The binder covers a mostly helical patch of small ribosomal subunit protein bS6 from Actinomycetota, along with neighbouring loops and a little of one strand.

The target sequence: MRHYEIMVILDSSLEERTVAPSLDTYLNVIRTAGGSVEKTDVWGRRRLAYEIDKKTEGIYAVIDLQATPAAVAELDRQLRLNESVLRTKVIRPEVR

The starting binder, a nanobody: QVQLQESGGGLVQPGGSLRLSCAASGFTVSNYLMSWVRQAPGEGREWVSTIAVFLDTTYYADSVKGRFTIARDNVKNTLYLLMDSLKSDDTAVYYCARIDAGRFQYDYWGQGTQVTVSS

The predicted pose of the binder on its target:
Amino acid sequence: MRHYEIMVILDSSLEERTVAPSLDTYLNVIRTAGGSVEKTDVWGRRRLAYEIDKKTEGIYAVIDLQATPAAVAELDRQLRLNESVLRTKVIRPEVR
Amino acid sequence: QVQLQESGGGLVQPGGSLRLSCAASGFTVSNYLMSWVRQAPGEGREWVSTIAVFLDTTYYADSVKGRFTIARDNVKNTLYLLMDSLKSDDTAVYYCARIDAGRFQYDYWGQGTQVTVSS
């Protein structure tokens, strides 16, 4: 198990209050593989600094996970299939 | 075919309690994310609570945490909102709603039930 952070940018037209619970459905991939969801933090609508070829803003969510690389890859794959998910970024925060 | 019907609202004094019910037909409540959303006169919708499918994880607005409890009864196919320590600010029409998780949207709504806290 390793610590991962995944940033998810969603279409700004979505119902913001459905974001965390709906993302939790995807996060079951992590839990069934023996991992855990440490935090899901929905930041709300934010401007994109660059790489805004579709939109100038999106709904940002950042998820802290304890998971295997395989489970994170599958989560990322499932998220990217959803048309409302504009971008994902999987990050391994610096470890001391 | 999909229908949601709220009940259990009424007039209650501050500090009182109510239990709202949302009877569902046309789908199985335990297979869907379900929410309570309220709307006071002259205001927009305010999300109250959501219950998830897996492990029945619950979510609450800060304004209701510790006072409200969302639950469901899979045998009766019914969603509940247990409201304790009611305040005048809780006066609103309360709706239950189903979430389409794949679309990140509410897709079906009930008719609403009025809750009035003696104000």
């Amino acid at each position: 198990m390793r610590h991962y952070e995944i940033m998810v940018i969603l279409d700004s037209s979505l119902e913001e209050r459905t974001v965390a619970p709906s993302l939790d459905t995807y996060l079951n991939v992590i839990r069934t593989a023996g991992g855990s969801v440490e935090k899901t933090d929905v930041w709300g609508r934010r401007r994109l600094a660059y790489e805004i070829d579709k939109k100038t803003e999106g709904i940002y969510a950042v998820i802290d996970l304890q998971a295997t690389p395989a489970a994170v890859a599958e989560l990322d794959r499932q998220l990217r299939l959803n048309e409302s998910v504009l971008r994902t970024k999987v990050i391994r925060p610096e470890v001391r | 075919q999909v229908q949601l019907q709220e009940s259990g609202g009424g007039l209650v004094q501050p500090g009182g309690s109510l239990r709202l019910s949302c009877a569902a037909s046309g789908f199985t409540v335990s297979n869907y994310l379900m929410s309570w959303v309220r709307q006071a006169p002259g205001e927009g919708r305010e999300w109250v609570s959501t219950i998830a499918v897996f492990l029945d994880t619950t979510y609450y607005a800060d304004s209701v945490k510790g006072r409200f409890t969302i639950a469901r009864d899979n045998v009766k196919n019914t969603l509940y909102l247990l409201m304790d320590s009611l305040k005048s600010d809780d006066t609103a029409v309360y709706y239950c709603a189903r979430i389409d998780a794949g679309r990140f949207q509410y897709d079906y709504w009930g008719q609403g039930t009025q809750v009035t806290v003696s104000s």

Every structure and every effect on binding here is a computer prediction, not a measurement. Residues are numbered sequentially along each chain, without an antibody numbering scheme. All mutations are in the binder, and each variant is built on and compared with the current lead, the best design so far.

Q: The backbone of Gly102, in the binder's CDR3 loop, hydrogen-bonds to target Asn82. What does G102L do to complex formation?

A: Complex formation is predicted to be disfavoured, so the starting design stays. Leu102 keeps the hydrogen bond, and binder Gln105 gains contact with target Leu14, so the contacts do not explain the loss.

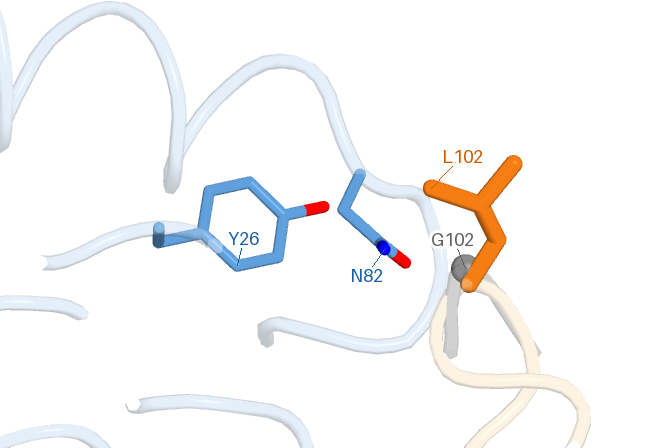
G102L beside target Tyr26 and Asn82, with the old residue gray, the new one orange and the target's residues blue. Only one of the repeated predictions is pictured each time, with dashes for its possible hydrogen bonds; the text follows the consensus of the predictions, so the two can differ.

Q: In CDR2, Val53 has no steady partner, while Phe54 lies against target Asn28 and Arg31. V53I+F54Y would impair recognition of the target. True?

A: Not true; recognition is predicted to improve, and both mutations are carried forward. Ile53 grazes target Thr25, and Tyr54 rests on Thr25 and Asn28. A closer fit along the helix may help, though neither mutation can be credited alone.

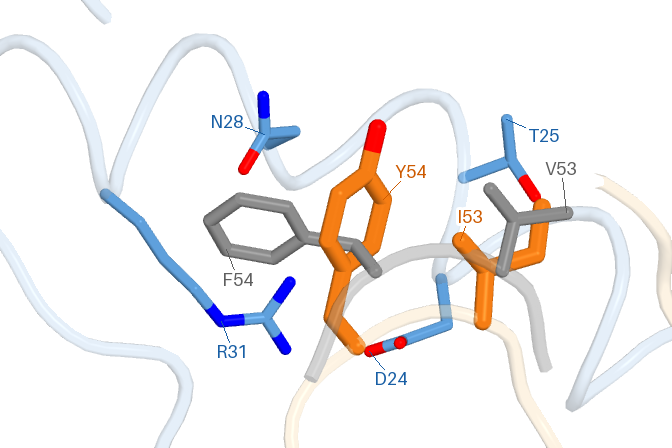
V53I+F54Y with target Asp24, Thr25, Asn28 and Arg31.

Q: Binder Thr50 touches target Pro21, and binder Ala101 touches Ser22. Binder Phe104 sits among target Leu10, Leu14, Val19, Ser22, Leu23 and Ser84, its backbone hydrogen-bonded to Glu15 and Thr18. Does T50K+A101T+F104H bind less or more avidly than the current lead?

A: Far less avidly, by prediction, and it is dropped. The binder cannot be placed reliably. A polar histidine may suit that greasy pocket poorly, but the other mutations could also contribute.

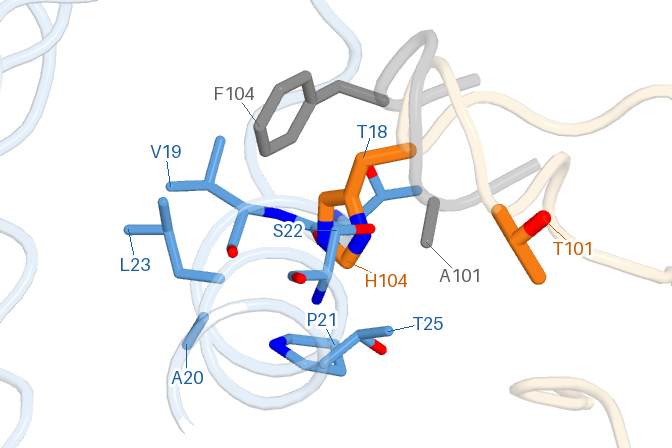
A101T+F104H laid onto the current lead's pose, near target Val19, Ser22 and Leu23.

Q: Y54F+F104W removes a hydroxyl from the ring on target Thr25 and Asn28 and enlarges the ring in the pocket. Is the effect on affinity enhancing, neutral or detrimental?

A: Strongly detrimental, as computed, and the current lead stands. No dependable complex emerges. Since the starting design docks with Phe54, the likelier cause is a tryptophan too bulky for the pocket.

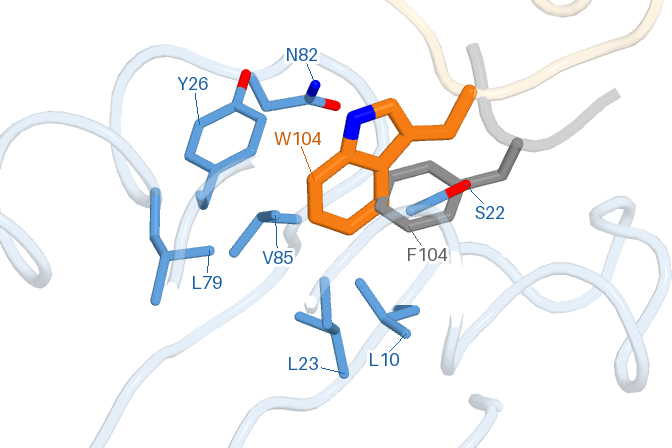
F104W among target Leu10, Ser22, Leu23 and Tyr26.

Q: Binder Tyr106 lies on target Glu15 and Thr18, beside the pocket holding binder Phe104. Can you predict the effect of F104L+Y106D on complex formation?

A: It is predicted to be heavily disfavoured, with no trustworthy binding geometry, and neither mutation is kept. Leucine may underfill the pocket, and aspartate may be repelled by target Glu15.

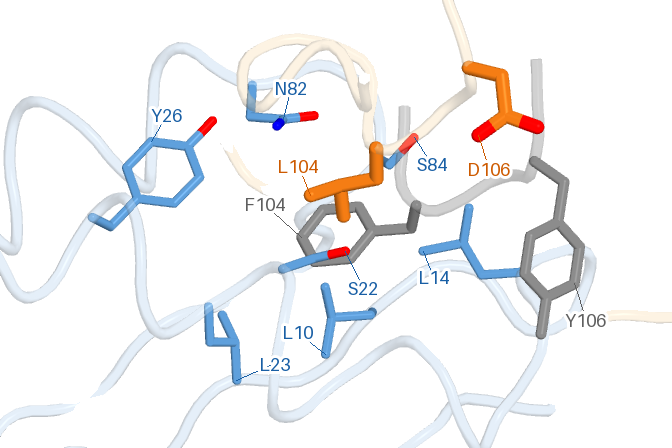
F104L+Y106D with target Leu10, Leu14, Leu23 and Ser84.

Q: F104M alone exchanges the ring among the target's leucines for a flexible hydrophobic chain. This would impair recognition. True?

A: True, modelled recognition is impaired, and Phe104 stays. Met104 keeps the backbone hydrogen bonds and most of the packing, but misses target Ser84. Hydrophobicity alone seems insufficient; a flat, rigid ring probably fills the space better.

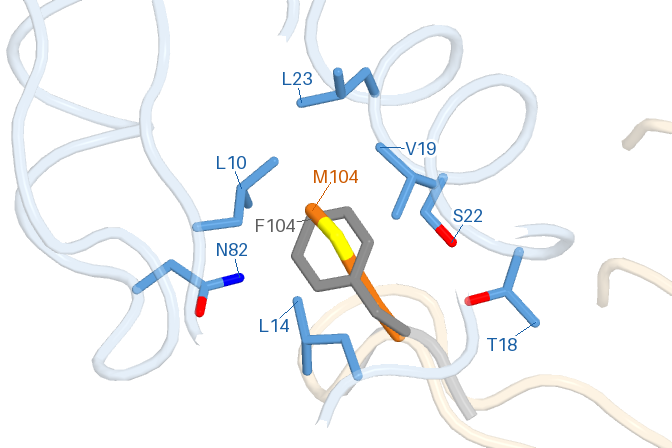
F104M among target Leu10, Leu14, Val19 and Leu23.

Q: Y54T puts a small polar side chain in place of the ring on target Thr25 and Asn28. Would you expect less or more avid binding than in the current lead?

A: About equally avid binding is predicted, and Tyr54 is retained. Thr54 only brushes target Asp24 and Asn28, which suggests that the ring's packing adds little in this particular design.

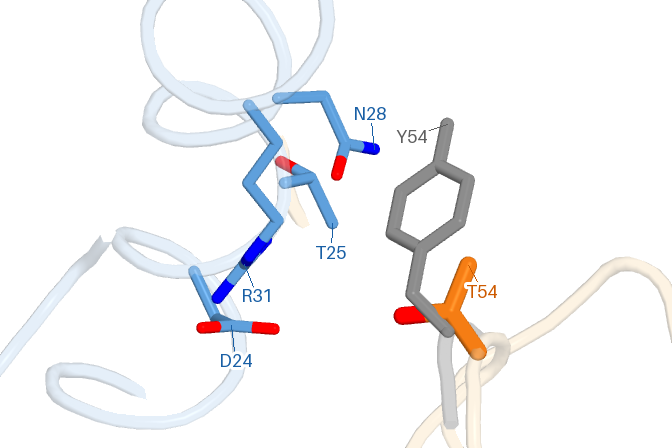
Y54T with target Asp24, Thr25, Asn28 and Arg31.

Q: Leu33 in CDR1 touches target Pro21 and Ser22, Ala52 in CDR2 has no steady contact, and Gln105 in CDR3 hydrogen-bonds to the backbone of target Ser13. Is L33P+A52L+Q105K enhancing, neutral or detrimental?

A: Enhancing for predicted affinity, and this variant becomes the current lead. Pro33 meets target Pro21, Leu52 reaches Pro21 and Asp24, and Lys105 makes a backbone hydrogen bond to Thr18. Binder Ile99 gains contact with Pro21 as binder Tyr59 loses it, and Tyr54 shifts from target Asn28 to Arg31. A snugger nonpolar enclosure for Pro21 is a plausible reason, although the mutations' shares cannot be separated.

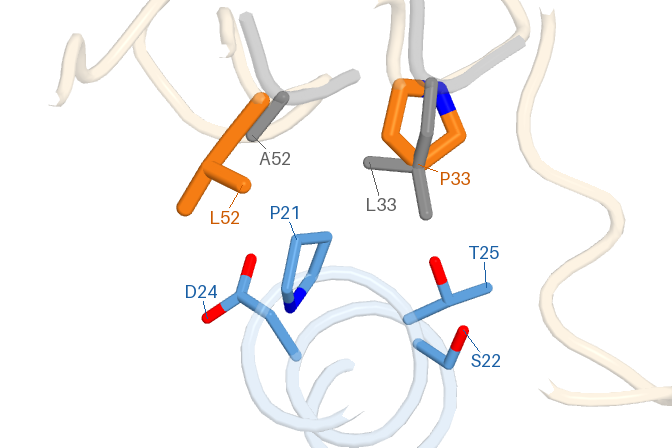
L33P+A52L with target Pro21, Ser22, Asp24 and Thr25.

Q: Binder Tyr54 now rests on target Arg31, Phe104 fills the pocket, and Tyr106 covers target Glu15 and Thr18. How does Y54F+F104L+Y106R affect complex formation?

A: It is predicted to be greatly disfavoured, and the variant is set aside. No reliable placement is found. Losing both CDR3 rings may leave the loop poorly anchored.

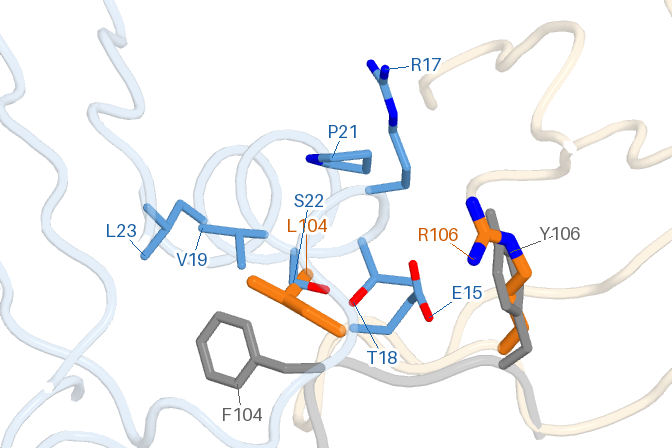
F104L+Y106R overlaid on the current lead's pose, near target Glu15, Thr18 and Leu23.

Q: G102P+F104L changes the glycine bonded to target Asn82 and the ring in the pocket. Recognition would suffer. True?

A: True, and the predicted loss is large, so the pair is not adopted. Pro102 keeps the bond to Asn82. Leu104 no longer reaches target Leu23 or Ser84, and binder Lys105 loses its bond to Thr18. An incompletely filled pocket seems the likeliest explanation.

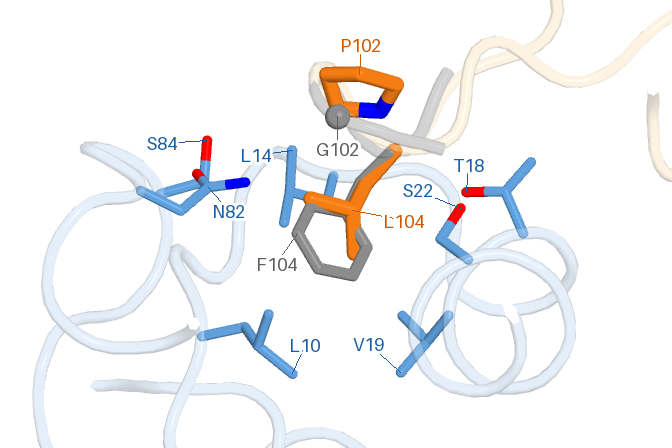
G102P+F104L with target Leu10, Leu14, Asn82 and Ser84.

Q: Y54E+F104Y puts an acid in place of the ring on target Arg31 and adds a hydroxyl to the ring in the pocket. Does it bind less or more avidly?

A: Much less avidly, as modelled, and the current lead holds. Glu54 contacts target Asn28 instead of Arg31. Tyr104 keeps the pocket contacts and shows a backbone bond to target Glu15, so lost packing there is not the explanation. Burying a hydroxyl may be costly, as may losing Tyr54.

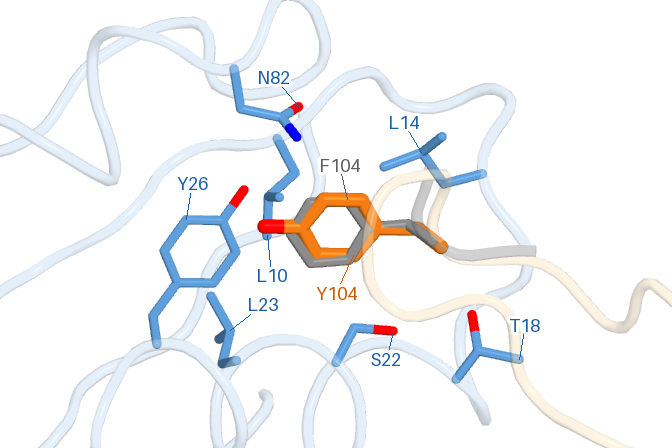
F104Y among target Leu10, Leu14, Leu23 and Tyr26.

Q: Binder Ile53 skims target Thr25, Ala101 sits against target Ser22 and Thr25, and Phe104 occupies the pocket. How would you classify I53H+A101L+F104W: enhancing, neutral or detrimental?

A: Severely detrimental to computed affinity, and nothing is kept. As with the earlier Trp104 variant, the binding arrangement is uncertain. Crowding is plausible, both in the pocket and where leucine replaces the small alanine.

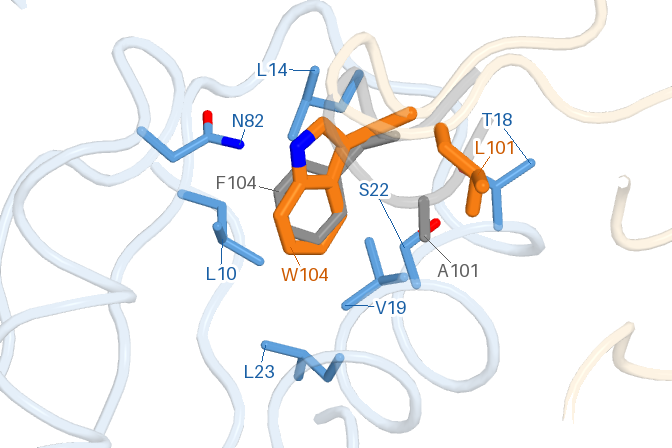
A101L+F104W with target Leu10, Val19, Ser22 and Leu23.

Q: Binder Pro33 and Tyr54 touch target Pro21 and Arg31 respectively, and Lys105 has its backbone bond to target Thr18. What do you predict for complex formation with P33M+Y54W+K105N?

A: It is computed to be strongly disfavoured, and the variant is discarded. No convincing complex forms even with Phe104 present, so that ring is not enough by itself. The larger residues at binder positions 33 and 54 may hold the helix away.

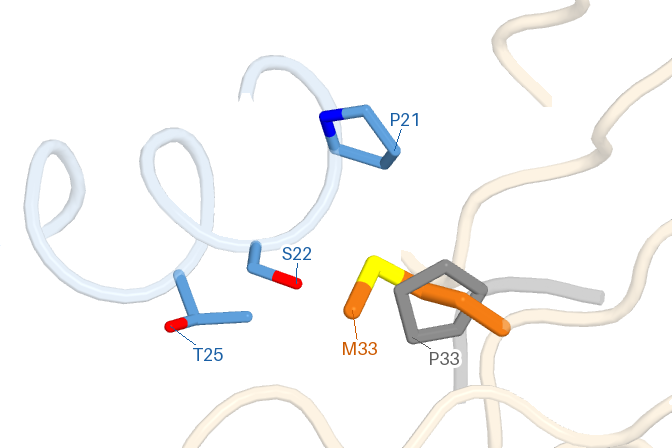
P33M beside target Pro21, Ser22 and Thr25.

Q: G102P alone replaces the flexible glycine whose backbone bonds to target Asn82. It would impair recognition. True?

A: Not true; recognition is expected to improve, and Pro102 joins the current lead. The bond to Asn82 persists, and binder Ala101 gains a backbone hydrogen bond to target Ser22. Proline restricts the backbone and may hold CDR3 in its binding shape, as leucine would not. The comparison also points to F104L as the source of the loss in G102P+F104L.

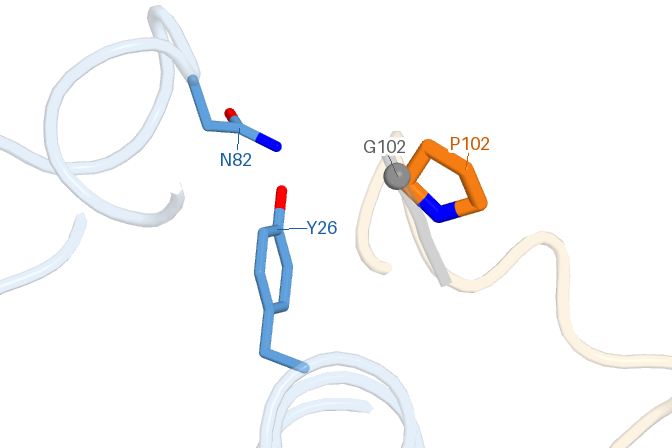
G102P beside target Tyr26 and Asn82.

Q: P33V+A101G+F104L alters the proline on target Pro21, the alanine on target Ser22 and Thr25, and the ring in the pocket. May I ask whether it binds less or more avidly than the current lead?

A: Far less avidly, the prediction says, so it goes no further. Its contacts cannot be read with confidence. Leu104 probably underfills the pocket again, while glycine removes a packing methyl group and may loosen the loop.

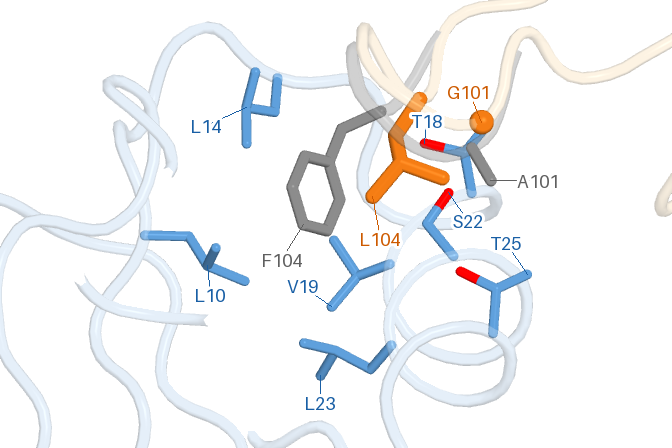
A101G+F104L laid onto the current lead's pose, near target Leu14, Ser22, Leu23 and Thr25.

Q: Y54N swaps the ring lying on target Arg31 for a short amide. Is its effect on affinity enhancing, neutral or detrimental?

A: Detrimental, by a wide predicted margin, and Tyr54 stays. Asn54 still touches Arg31 and hydrogen-bonds to target Asp24 and Asn28, but binder Phe104 loses its backbone bond to Glu15. Exposed hydrogen bonds may gain little over those with water. Since Y54T is about neutral in an earlier design, the ring may matter more after the intervening mutations, though the contacts do not settle this.

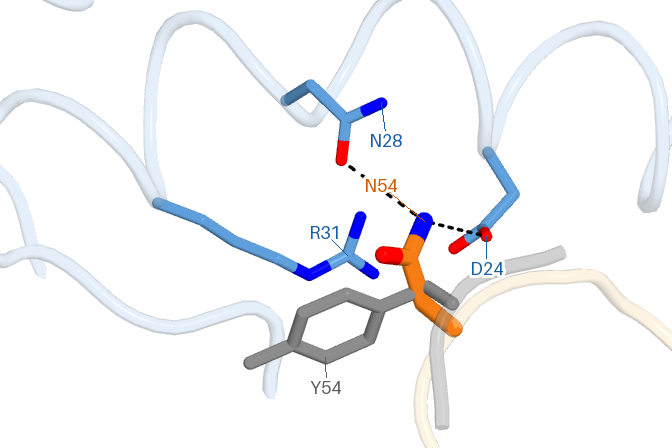
Y54N with target Asp24, Asn28 and Arg31.

The best design overall carries L33P+A52L+V53I+F54Y+G102P+Q105K. It is predicted to bind far better than the start, and its interface is modelled with confidence.

Its sequence: QVQLQESGGGLVQPGGSLRLSCAASGFTVSNYPMSWVRQAPGEGREWVSTILIYLDTTYYADSVKGRFTIARDNVKNTLYLLMDSLKSDDTAVYYCARIDAPRFKYDYWGQGTQVTVSS

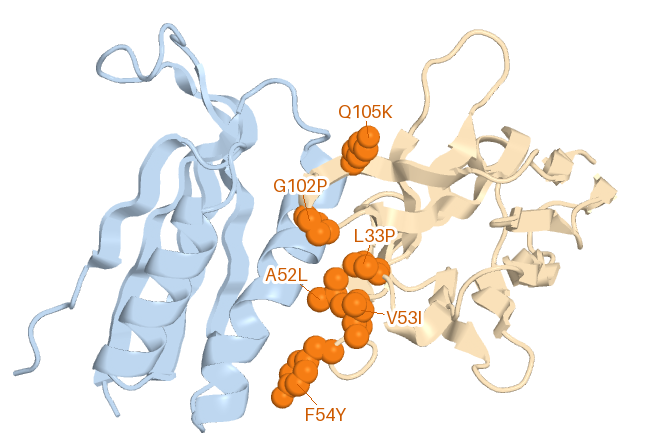
The whole final complex, target pale blue and binder pale orange, with side chains that differ from the start as orange spheres.

The predictions favour, above all, phenylalanine at binder position 104, filling the target's pocket of Leu10, Leu14, Val19 and Leu23 while its backbone bonds to Glu15 and Thr18. Methionine is plainly poorer there and leucine much poorer. Variants with histidine, tyrosine or tryptophan also fare far worse, though each carries other mutations. Around this anchor, the favoured CDR3 has a rigid Pro102 by target Asn82, a small Ala101 against Ser22 and Thr25, and an aromatic Tyr106 over Glu15 and Thr18. Of these neighbours, only position 102 is tested alone.

Along the helix, the predictions favour close, largely nonpolar packing around target Pro21, supplied by binder Pro33, Thr50, Leu52 and Ile99, with framework Trp47 on target Arg17 and binder Tyr54 on target Arg31. They argue against resizing the ring at binder position 104, against leucine at 102, and against trading Tyr54 for asparagine, even though that adds hydrogen bonds.